User: The target is a bacterial AMP-binding enzyme C-terminal domain-containing protein.

Target sequence: MKRNCMITSEEWLEHPGSVGRSVPPFTAKILDEAGQPVPANTEGQLYFEDATGRGVVYHNDPEKSAAAHIAPGVFTLGEIAYMDEDGYVYITDRFSDMIVSGGVNIYPAEAEQVLIDHPDILDVACIGIPHPEMGEELKAMVILKDNREDAEAAAIIAFCRSKLSHYKCPRTVDFVDDLGRNTMGKINKRKLRAPFWEGHTD

Starting nanobody, numbered sequentially along the chain: EVQLQASGGGLVQAGGSLRLSCAASRSLSRFLIMGWYRQAPGKQRELVASISSFGLIYYPDSVKGRFAISRDNAENTVYLQMNSLKPEDTAVYYCNTFRSVDDIFWGQGTQVTVSS

Co-folded model of the target and the binder:
């Protein structure tokens, strides 16, 4: 539960996966790349506006507190989200896990949500790995369901391409036994991608 | 681990213009917020312009209409165009970048002095 949003156990049953609705004095906003509000159920960057103007305050660190804000009381924690018609917020990606391929931003959740529906896939995480011309390319790290060891990477890629634009789909697939999910179901994608980036910039 | 180098300061007469540059050692596409701040002697550091990764720009009223922030991702540089300068704009100007709560990077300052 985030302090800027709240959800009760009863609400969660009706809105599974939500971090809740914003609570005063905070207002959650989902903005596009032009800084404009997006319609309900459309992904964008999650911003909070604090009506008091204080926003996020780090104890005894006024420089850190100032740097976290775009404007007084307006801040972001680097999360990609959508908001439903009832105001419930769903976090889908972190900005730091965004894949930049040929100058185009690709959010891992788009491919992940398609790939998790593949009949052979138990779990998946999409990450950016180095590419000499594009900067990054999308790799899918896949845990297969039991007795599916004959699954082929090319078939998984084709499945994704049947539902998404090709540039949003994996270029490569690695089959793995573990993605490192914590007890909250979250993956540390910095740790997952780190072996591919040895000798590269962060 | 990100190095920021602010430059372009100097002495200018009131009504003049200066363009500050903040060169980054890493790609700008990875930062959520980039900003220019200033600090005059005896005063708190104050924000004068910010630009987000999604292009949202903010100016406080004291500089709105006179200052313009921009970025050039090919040059890894953030700019601050300062027009119609006033003696009250005299300060050390700093740039910063924000990637996450644990990744905030500040450049060394550049002195701007506006004579009356």
């Amino acid at each position: 539960m985030k302090r800027n949003c709240m959800i009760t156990s009863e609400e969660w049953l009706e809105h599974p996966g939500s971090v809740g609705r914003s609570v005063p004095p905070f207002t959650a906003k989902i903005l596009d790349e032009a800084g404009q509000p997006v319609p309900a159920n459309t992904e964008g960057q999650l911003y909070f506006e604090d009506a008091t103007g204080r926003g996020v305050v780090y104890h005894n660190d006024p420089e850190k507190s100032a740097a976290a804000h775009i404007a007084p009381g307006v801040f972001t924690l680097g999360e990609i989200a959508y908001m439903d018609e009832d105001g419930y917020v769903y976090i889908t990606d972190r900005f730091s896990d965004m894949i930049v391929s040929g100058g185009v931003n690709i959010y891992p959740a788009e491919a992940e949500q398609v790939l998790i529906d593949h009949p052979d896939i138990l779990d998946v995480a999409c990450i950016g790995i180095p590419h000499p011309e594009m900067g990054e390319e999308l790799k899918a790290m896949v845990i297969l369901k039991d007795n599916r060891e004959d699954a082929e990477a090319a078939a998984i890629i084709a499945f994704c391409r049947s539902k998404l634009s090709h540039y949003k789909c994996p270029r490569t697939v690695d089959f793995v036994d573990d993605l490192g999910r914590n007890t909250m179901g979250k993956i540390n994608k910095r740790k997952l991608r780190a072996p591919f980036w040895e000798g590269h910039t962060d | 681990e990100v190095q920021l180098q602010a430059s372009g300061g100097g002495l200018v007469q009131a009504g003049g213009s200066l363009r500050l540059s903040c060169a980054a050692s890493r790609s700008l596409s990875r930062f959520l917020i980039m900003g220019w701040y200033r600090q005059a002697p005896g005063k708190q550091r104050e924000l004068v312009a910010s630009i987000s990764s999604f292009g949202l720009i903010y100016y406080p009223d004291s500089v709105k209409g006179r200052f313009a922030i921009s970025r050039d991702n090919a040059e890894n540089t953030v700019y601050l165009q300062m027009n119609s300068l006033k003696p009250e704009d005299t300060a050390v100007y700093y740039c910063n970048t924000f990637r996450s709560v644990d990744d905030i990077f500040w450049g060394q300052g550049t002195q701007v002095t506006v004579s009356s």

Reply: All structures and outcomes here are model predictions, untested by experiment.

User: Would you class R30L, in the binder's CDR1, as raising affinity, lowering it or neutral?

Reply: It sharply lowers predicted affinity. Arg30 forms a salt bridge with the target's Glu136 and a hydrogen bond to its Met98 backbone. Leucine's side chain can do neither, which probably explains why the mutant has no reliable pose.

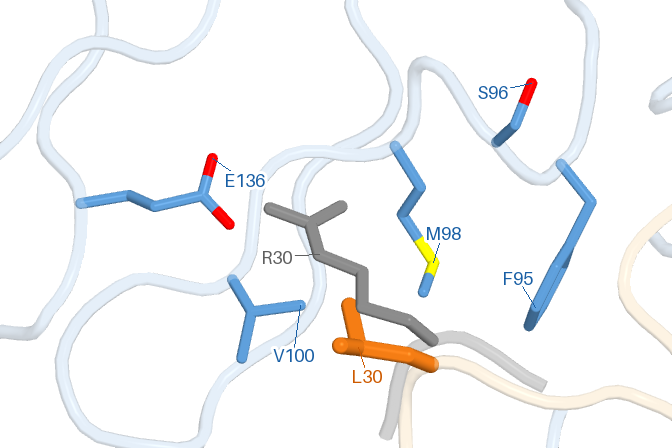
R30L beside the target's Met98, Val100 and Glu136, with the old side chain gray, the new one orange and target residues blue. These views use one predicted model apiece and draw its polar contacts as dashes; a bond that most other predictions lack is treated as absent in the text.

User: Does the CDR2 mutant L56F bind worse than the working design?

Reply: Yes, it is predicted to be worse. Leu56 rests against the target's Tyr47 and Ile70, while phenylalanine keeps only Ile70. Despite some gains elsewhere, the binder's Ser53 and Phe54 lose the target's Phe95, suggesting that the ring displaces the loop.

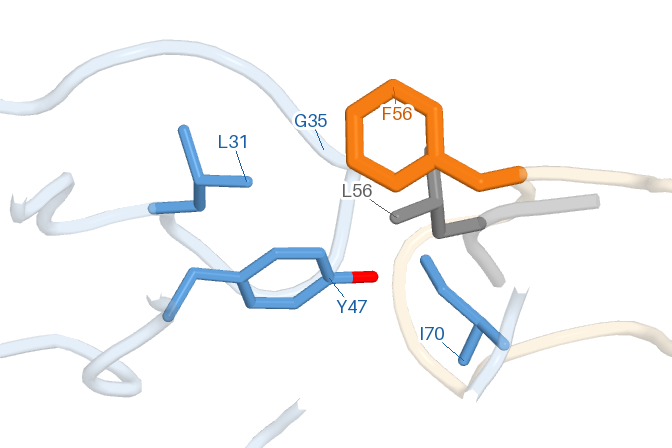
L56F with the target's Tyr47 and Ile70.

User: How does Y58N, also in CDR2, affect the bound state?

Reply: The modelled complex is stabilised, and this becomes the working design. The binder's Tyr58 lies across the target's Ile70, Ala71 and Pro72; asparagine keeps only Ala71. The binder's Ser50, Ser52 and Ser53 lose their hydrogen bonds, but its Arg30 gains packing on the target's Val100, and its framework Tyr37 reaches the target's Ala66 and hydrogen-bonds to the Ala67 backbone. The smaller side chain may let the nanobody settle differently.

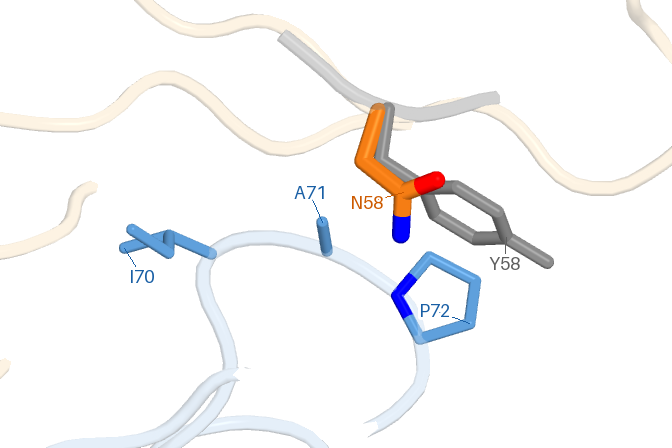
Y58N near the target's Ile70, Ala71 and Pro72, with the old binder laid onto the new pose.

User: Is S52L, in the same loop, an upgrade or a downgrade?

Reply: A large predicted downgrade, with no dependable pose. Ser52 now sits against the target's Ile70. Leucine might seem a natural partner for isoleucine, but a branched, nonpolar side chain apparently fits this spot poorly.

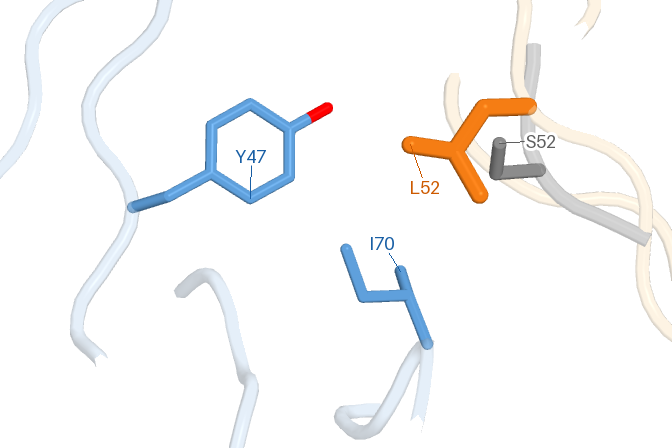
S52L with the target's Tyr47 and Ile70.

User: Does I33E in CDR1 enhance affinity, reduce it or leave it alone?

Reply: It greatly reduces computed affinity, and the model cannot place the binder with confidence. Ile33 covers the target's Ala68, His69 and Ile70. Glutamate would bury a charge against this largely nonpolar stretch, probably giving up its water for little return.

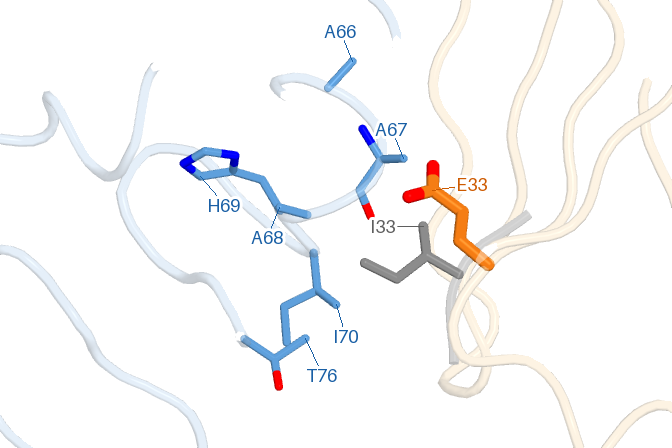
I33E beside the target's Ala68, His69 and Ile70.

User: Is the CDR3 mutant F98W a weaker binder than the working design?

Reply: Yes, much weaker by prediction. Phe98 fits against the target's Ala67, Ala68 and Thr76, whereas tryptophan yields no convincing complex. Those small residues presumably let the binder approach closely, leaving little room for a double ring.

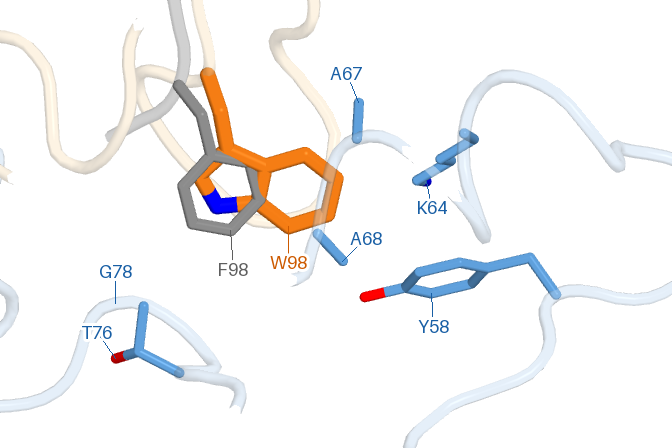
F98W near the target's Ala67, Ala68 and Thr76.

User: What does S100Y in CDR3 do to the complex?

Reply: It is predicted to destabilise it. Ser100 only grazes the target's Leu77, Gly78 and Arg94. Tyrosine presses against these and Glu79, to which it also hydrogen-bonds, while the binder's Arg99 loses the target's Phe95. The added contacts look favorable, so they leave the decline unexplained.

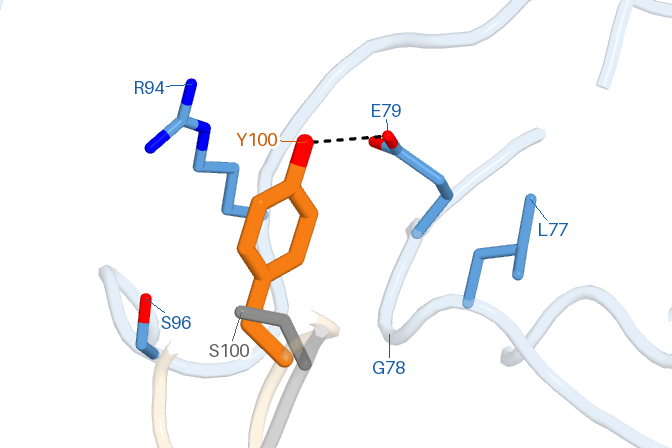
S100Y with the target's Leu77, Gly78, Glu79 and Arg94.

User: For binding, is L32F in CDR1 a step up or down?

Reply: A big step down in the model, which finds no trustworthy pose. Leu32 nestles against the target's Gln45 and Phe95. Phenylalanine is also hydrophobic, so its broader, rigid shape is the likelier problem.

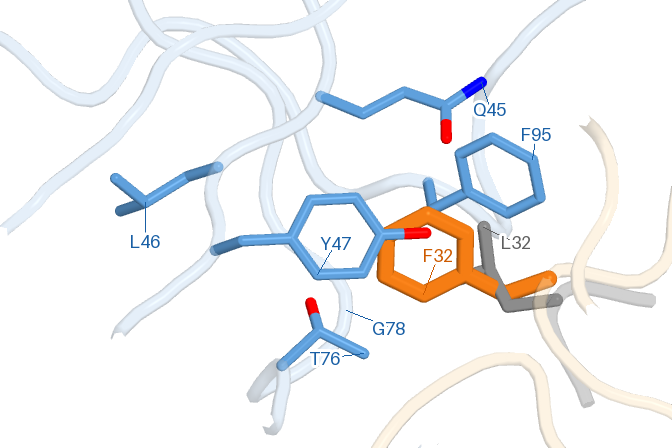
L32F near the target's Gln45 and Phe95.

User: How would you classify F54Y in CDR2: affinity-enhancing, affinity-reducing or neutral?

Reply: Strongly affinity-reducing, as predicted. Phe54 lies against the target's Leu31, Ala34, Gly35, Tyr47 and Ile70, and tyrosine touches the same residues, so the contacts don't account for the drop. The added hydroxyl may be unwelcome on this mostly nonpolar patch.

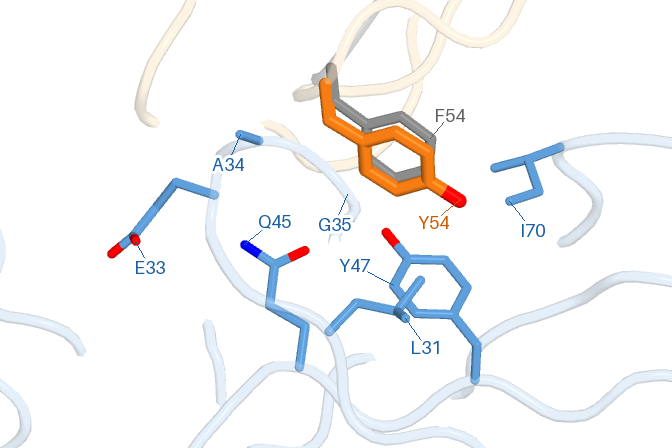
F54Y with the target's Leu31, Ala34, Gly35, Tyr47 and Ile70.

User: Is F54R worse than the working design?

Reply: Yes, it is expected to bind far worse. The phenyl ring's packing around the target's Leu31, Tyr47 and Ile70 gives way to no credible pose. Together with the tyrosine mutant, this suggests that the patch dislikes polar groups, charged or not.

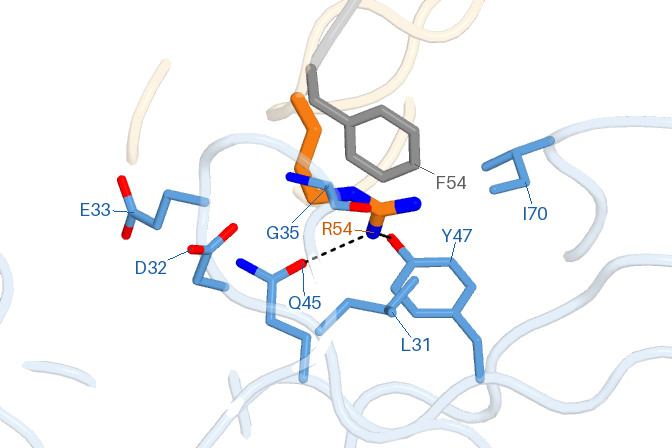
F54R near the target's Leu31, Tyr47 and Ile70.

User: How would you describe the effect of I104P, in CDR3, on the bound state?

Reply: The computed complex is severely destabilised, with no clear pose. Ile104 leans on Lys64 and Ala67 in a target helix. Proline has less reach and constrains the backbone, so it may both lose that packing and distort the loop.

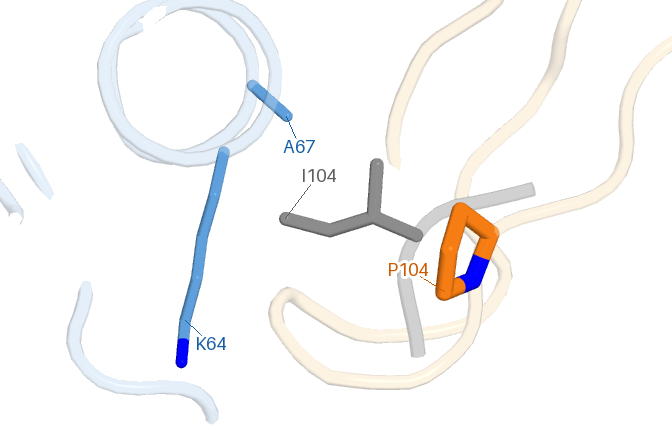
I104P beside the target's Lys64 and Ala67.

User: Back in CDR2, is S52N an upgrade or a downgrade?

Reply: Neither; it is a sideways move in the predictions, and Ser52 stays. Asparagine touches the target's Ile70 just as serine does, and nearby gains and losses seem to cancel. Since it is close to leucine in size, polarity or shape probably matters more here than bulk alone.

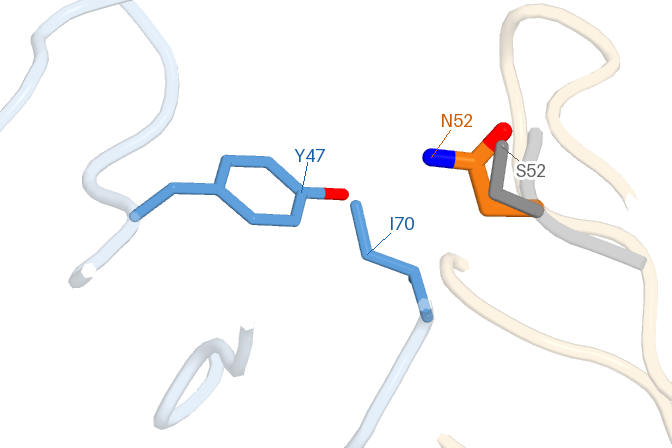
S52N with the target's Tyr47 and Ile70.

User: Does S53N, next door, raise affinity, lower it or make no difference?

Reply: It raises predicted affinity and joins Y58N in the working design. Ser53 only brushes the target's Glu33, Gln45 and Tyr47, whereas asparagine hydrogen-bonds to Gln45. Serine makes that bond in some other designs, but the longer amide may reach it more comfortably.

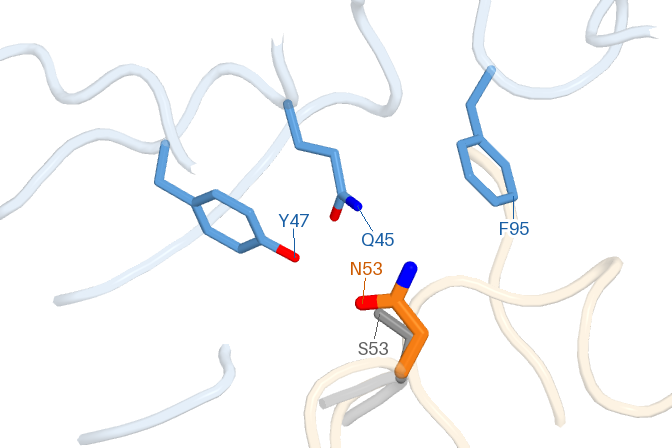
S53N near the target's Gln45, Tyr47 and Phe95.

User: Does the CDR3 mutant I104L bind less well than this working design?

Reply: Yes, far less well in the model. Leucine keeps isoleucine's contacts with the target's Lys64 and Ala67, and the binder's Asp102 gains a salt bridge to Lys64. However, the binder's Leu32 loses the target's Gln45, its Phe98 loses Thr76, and its Tyr37 loses the hydrogen bond to Ala67. Moving the side chain's branch point may shift how the whole binder sits.

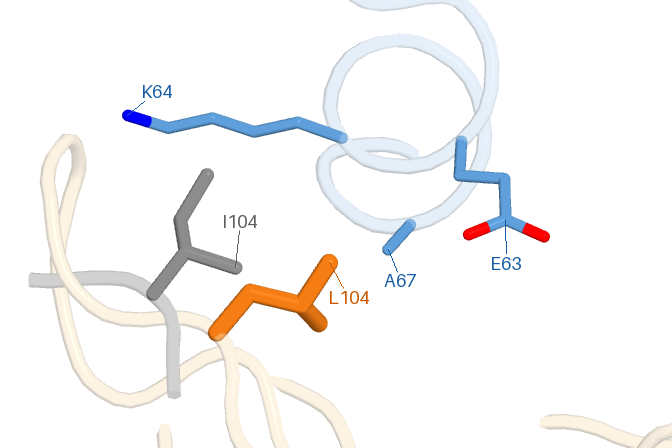
I104L with the target's Glu63, Lys64 and Ala67.

User: What impact does L32W in CDR1 have on the complex?

Reply: It is predicted to destabilise it heavily. Leu32 fits among the target's Gln45, Gly78 and Phe95, and tryptophan gives no reliable pose. As with phenylalanine, the space seems too tight for an aromatic ring.

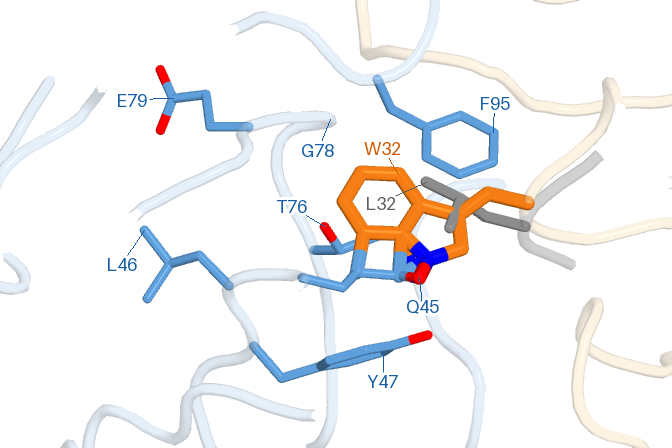
L32W near the target's Gln45, Gly78 and Phe95.

User: Is N96Y, at the base of CDR3, a gain or a loss for binding?

Reply: A predicted loss. Asn96 hardly meets the target's Ala67, while tyrosine packs against it. The binder's Arg26 and Tyr37 also gain hydrogen bonds to the target's backbone, so the contacts offer no clear reason for the result.

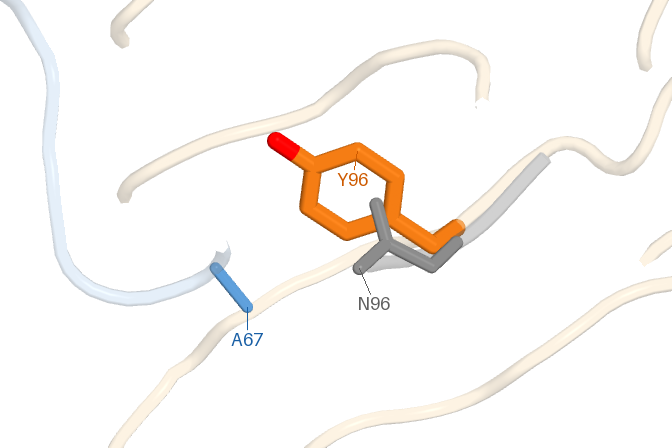
N96Y beside the target's Ala67.

User: Would you call I57T in CDR2 affinity-enhancing, affinity-reducing or neutral?

Reply: Affinity-enhancing in the predictions, so it is carried forward. Ile57 has no consistent target contact, and threonine only skims the target's Ile70. The binder's Asn58 gains packing on Ile70 and its Arg26 hydrogen-bonds to the target's Asp202 backbone, while its Ile104 loses Ala67. The benefit is probably indirect, perhaps a small adjustment of the loop.

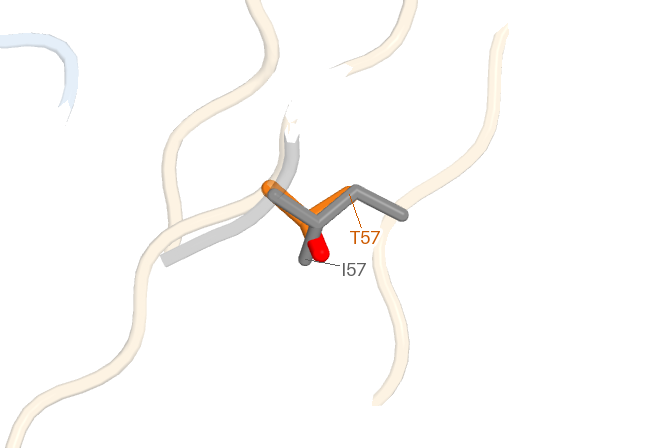
I57T, with no target residue close enough to be drawn.

User: Is the CDR3 mutant R99G worse than the working design?

Reply: No, their predicted binding is comparable, and Arg99 stays. Arginine rests on the target's Ser96, while glycine makes only glancing contact with Gly78 and Phe95. The binder's Arg30 and Asp103 pick up hydrogen bonds to Ser96 as its Arg26 loses the one to Asp202. This arginine appears dispensable, perhaps because other residues compensate.

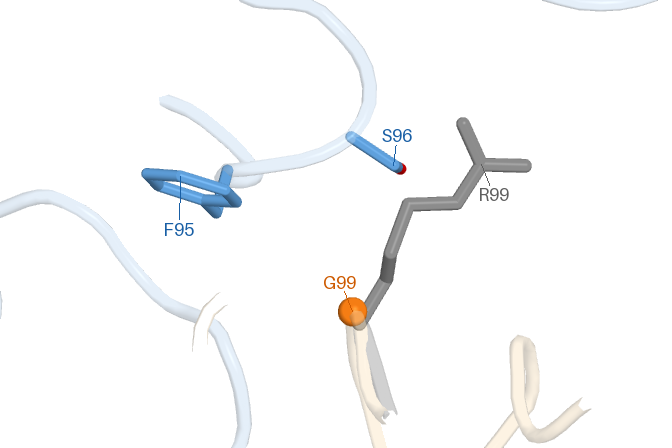
R99G with the target's Phe95 and Ser96.

User: Which design comes out best overall?

Reply: The one carrying Y58N, S53N and I57T, all in CDR2. It is predicted to bind far better than the starting nanobody, with a confidently modelled interface.

Its sequence: EVQLQASGGGLVQAGGSLRLSCAASRSLSRFLIMGWYRQAPGKQRELVASISNFGLTNYPDSVKGRFAISRDNAENTVYLQMNSLKPEDTAVYYCNTFRSVDDIFWGQGTQVTVSS

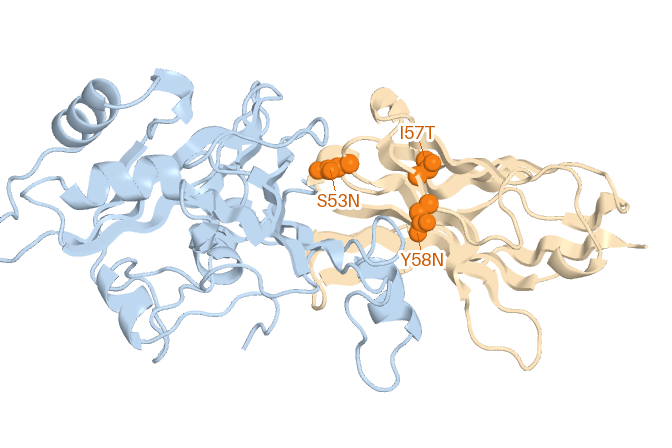
The final complex, with the target pale blue, the binder pale orange and the side chains changed by S53N, I57T and Y58N as orange spheres.

User: What does this target want from a binder?

Reply: The predictions favor closely fitted hydrophobic side chains: the binder's Leu32 against the target's Gln45 and Phe95, Ile33 over Ala68 to Ile70, Phe54 on the Leu31 and Tyr47 patch, Leu56 on Ile70, Phe98 against Ala67, Ala68 and Thr76, and Ile104 on Lys64. They also favor keeping the binder's Arg30, which pairs with the target's Glu136 and Met98 backbone. The framework's Tyr37, Arg45 and Trp106 meet the target helix that carries Glu63 and Ala67, though none is varied here.

In CDR2, the model prefers modest polar residues: serine or asparagine at 52, asparagine at 53 to reach the target's Gln45, threonine at 57 and asparagine at 58. Position 99 can do without its side chain.

The changes to avoid, by these predictions, are larger rings at binder positions 32, 56 and 98, polar or charged groups at 33 and 54, leucine at 30 or 52, leucine or proline at 104, and tyrosine at 96 or 100. Even conservative swaps can be costly here, and extra contacts alone do not ensure better predicted binding.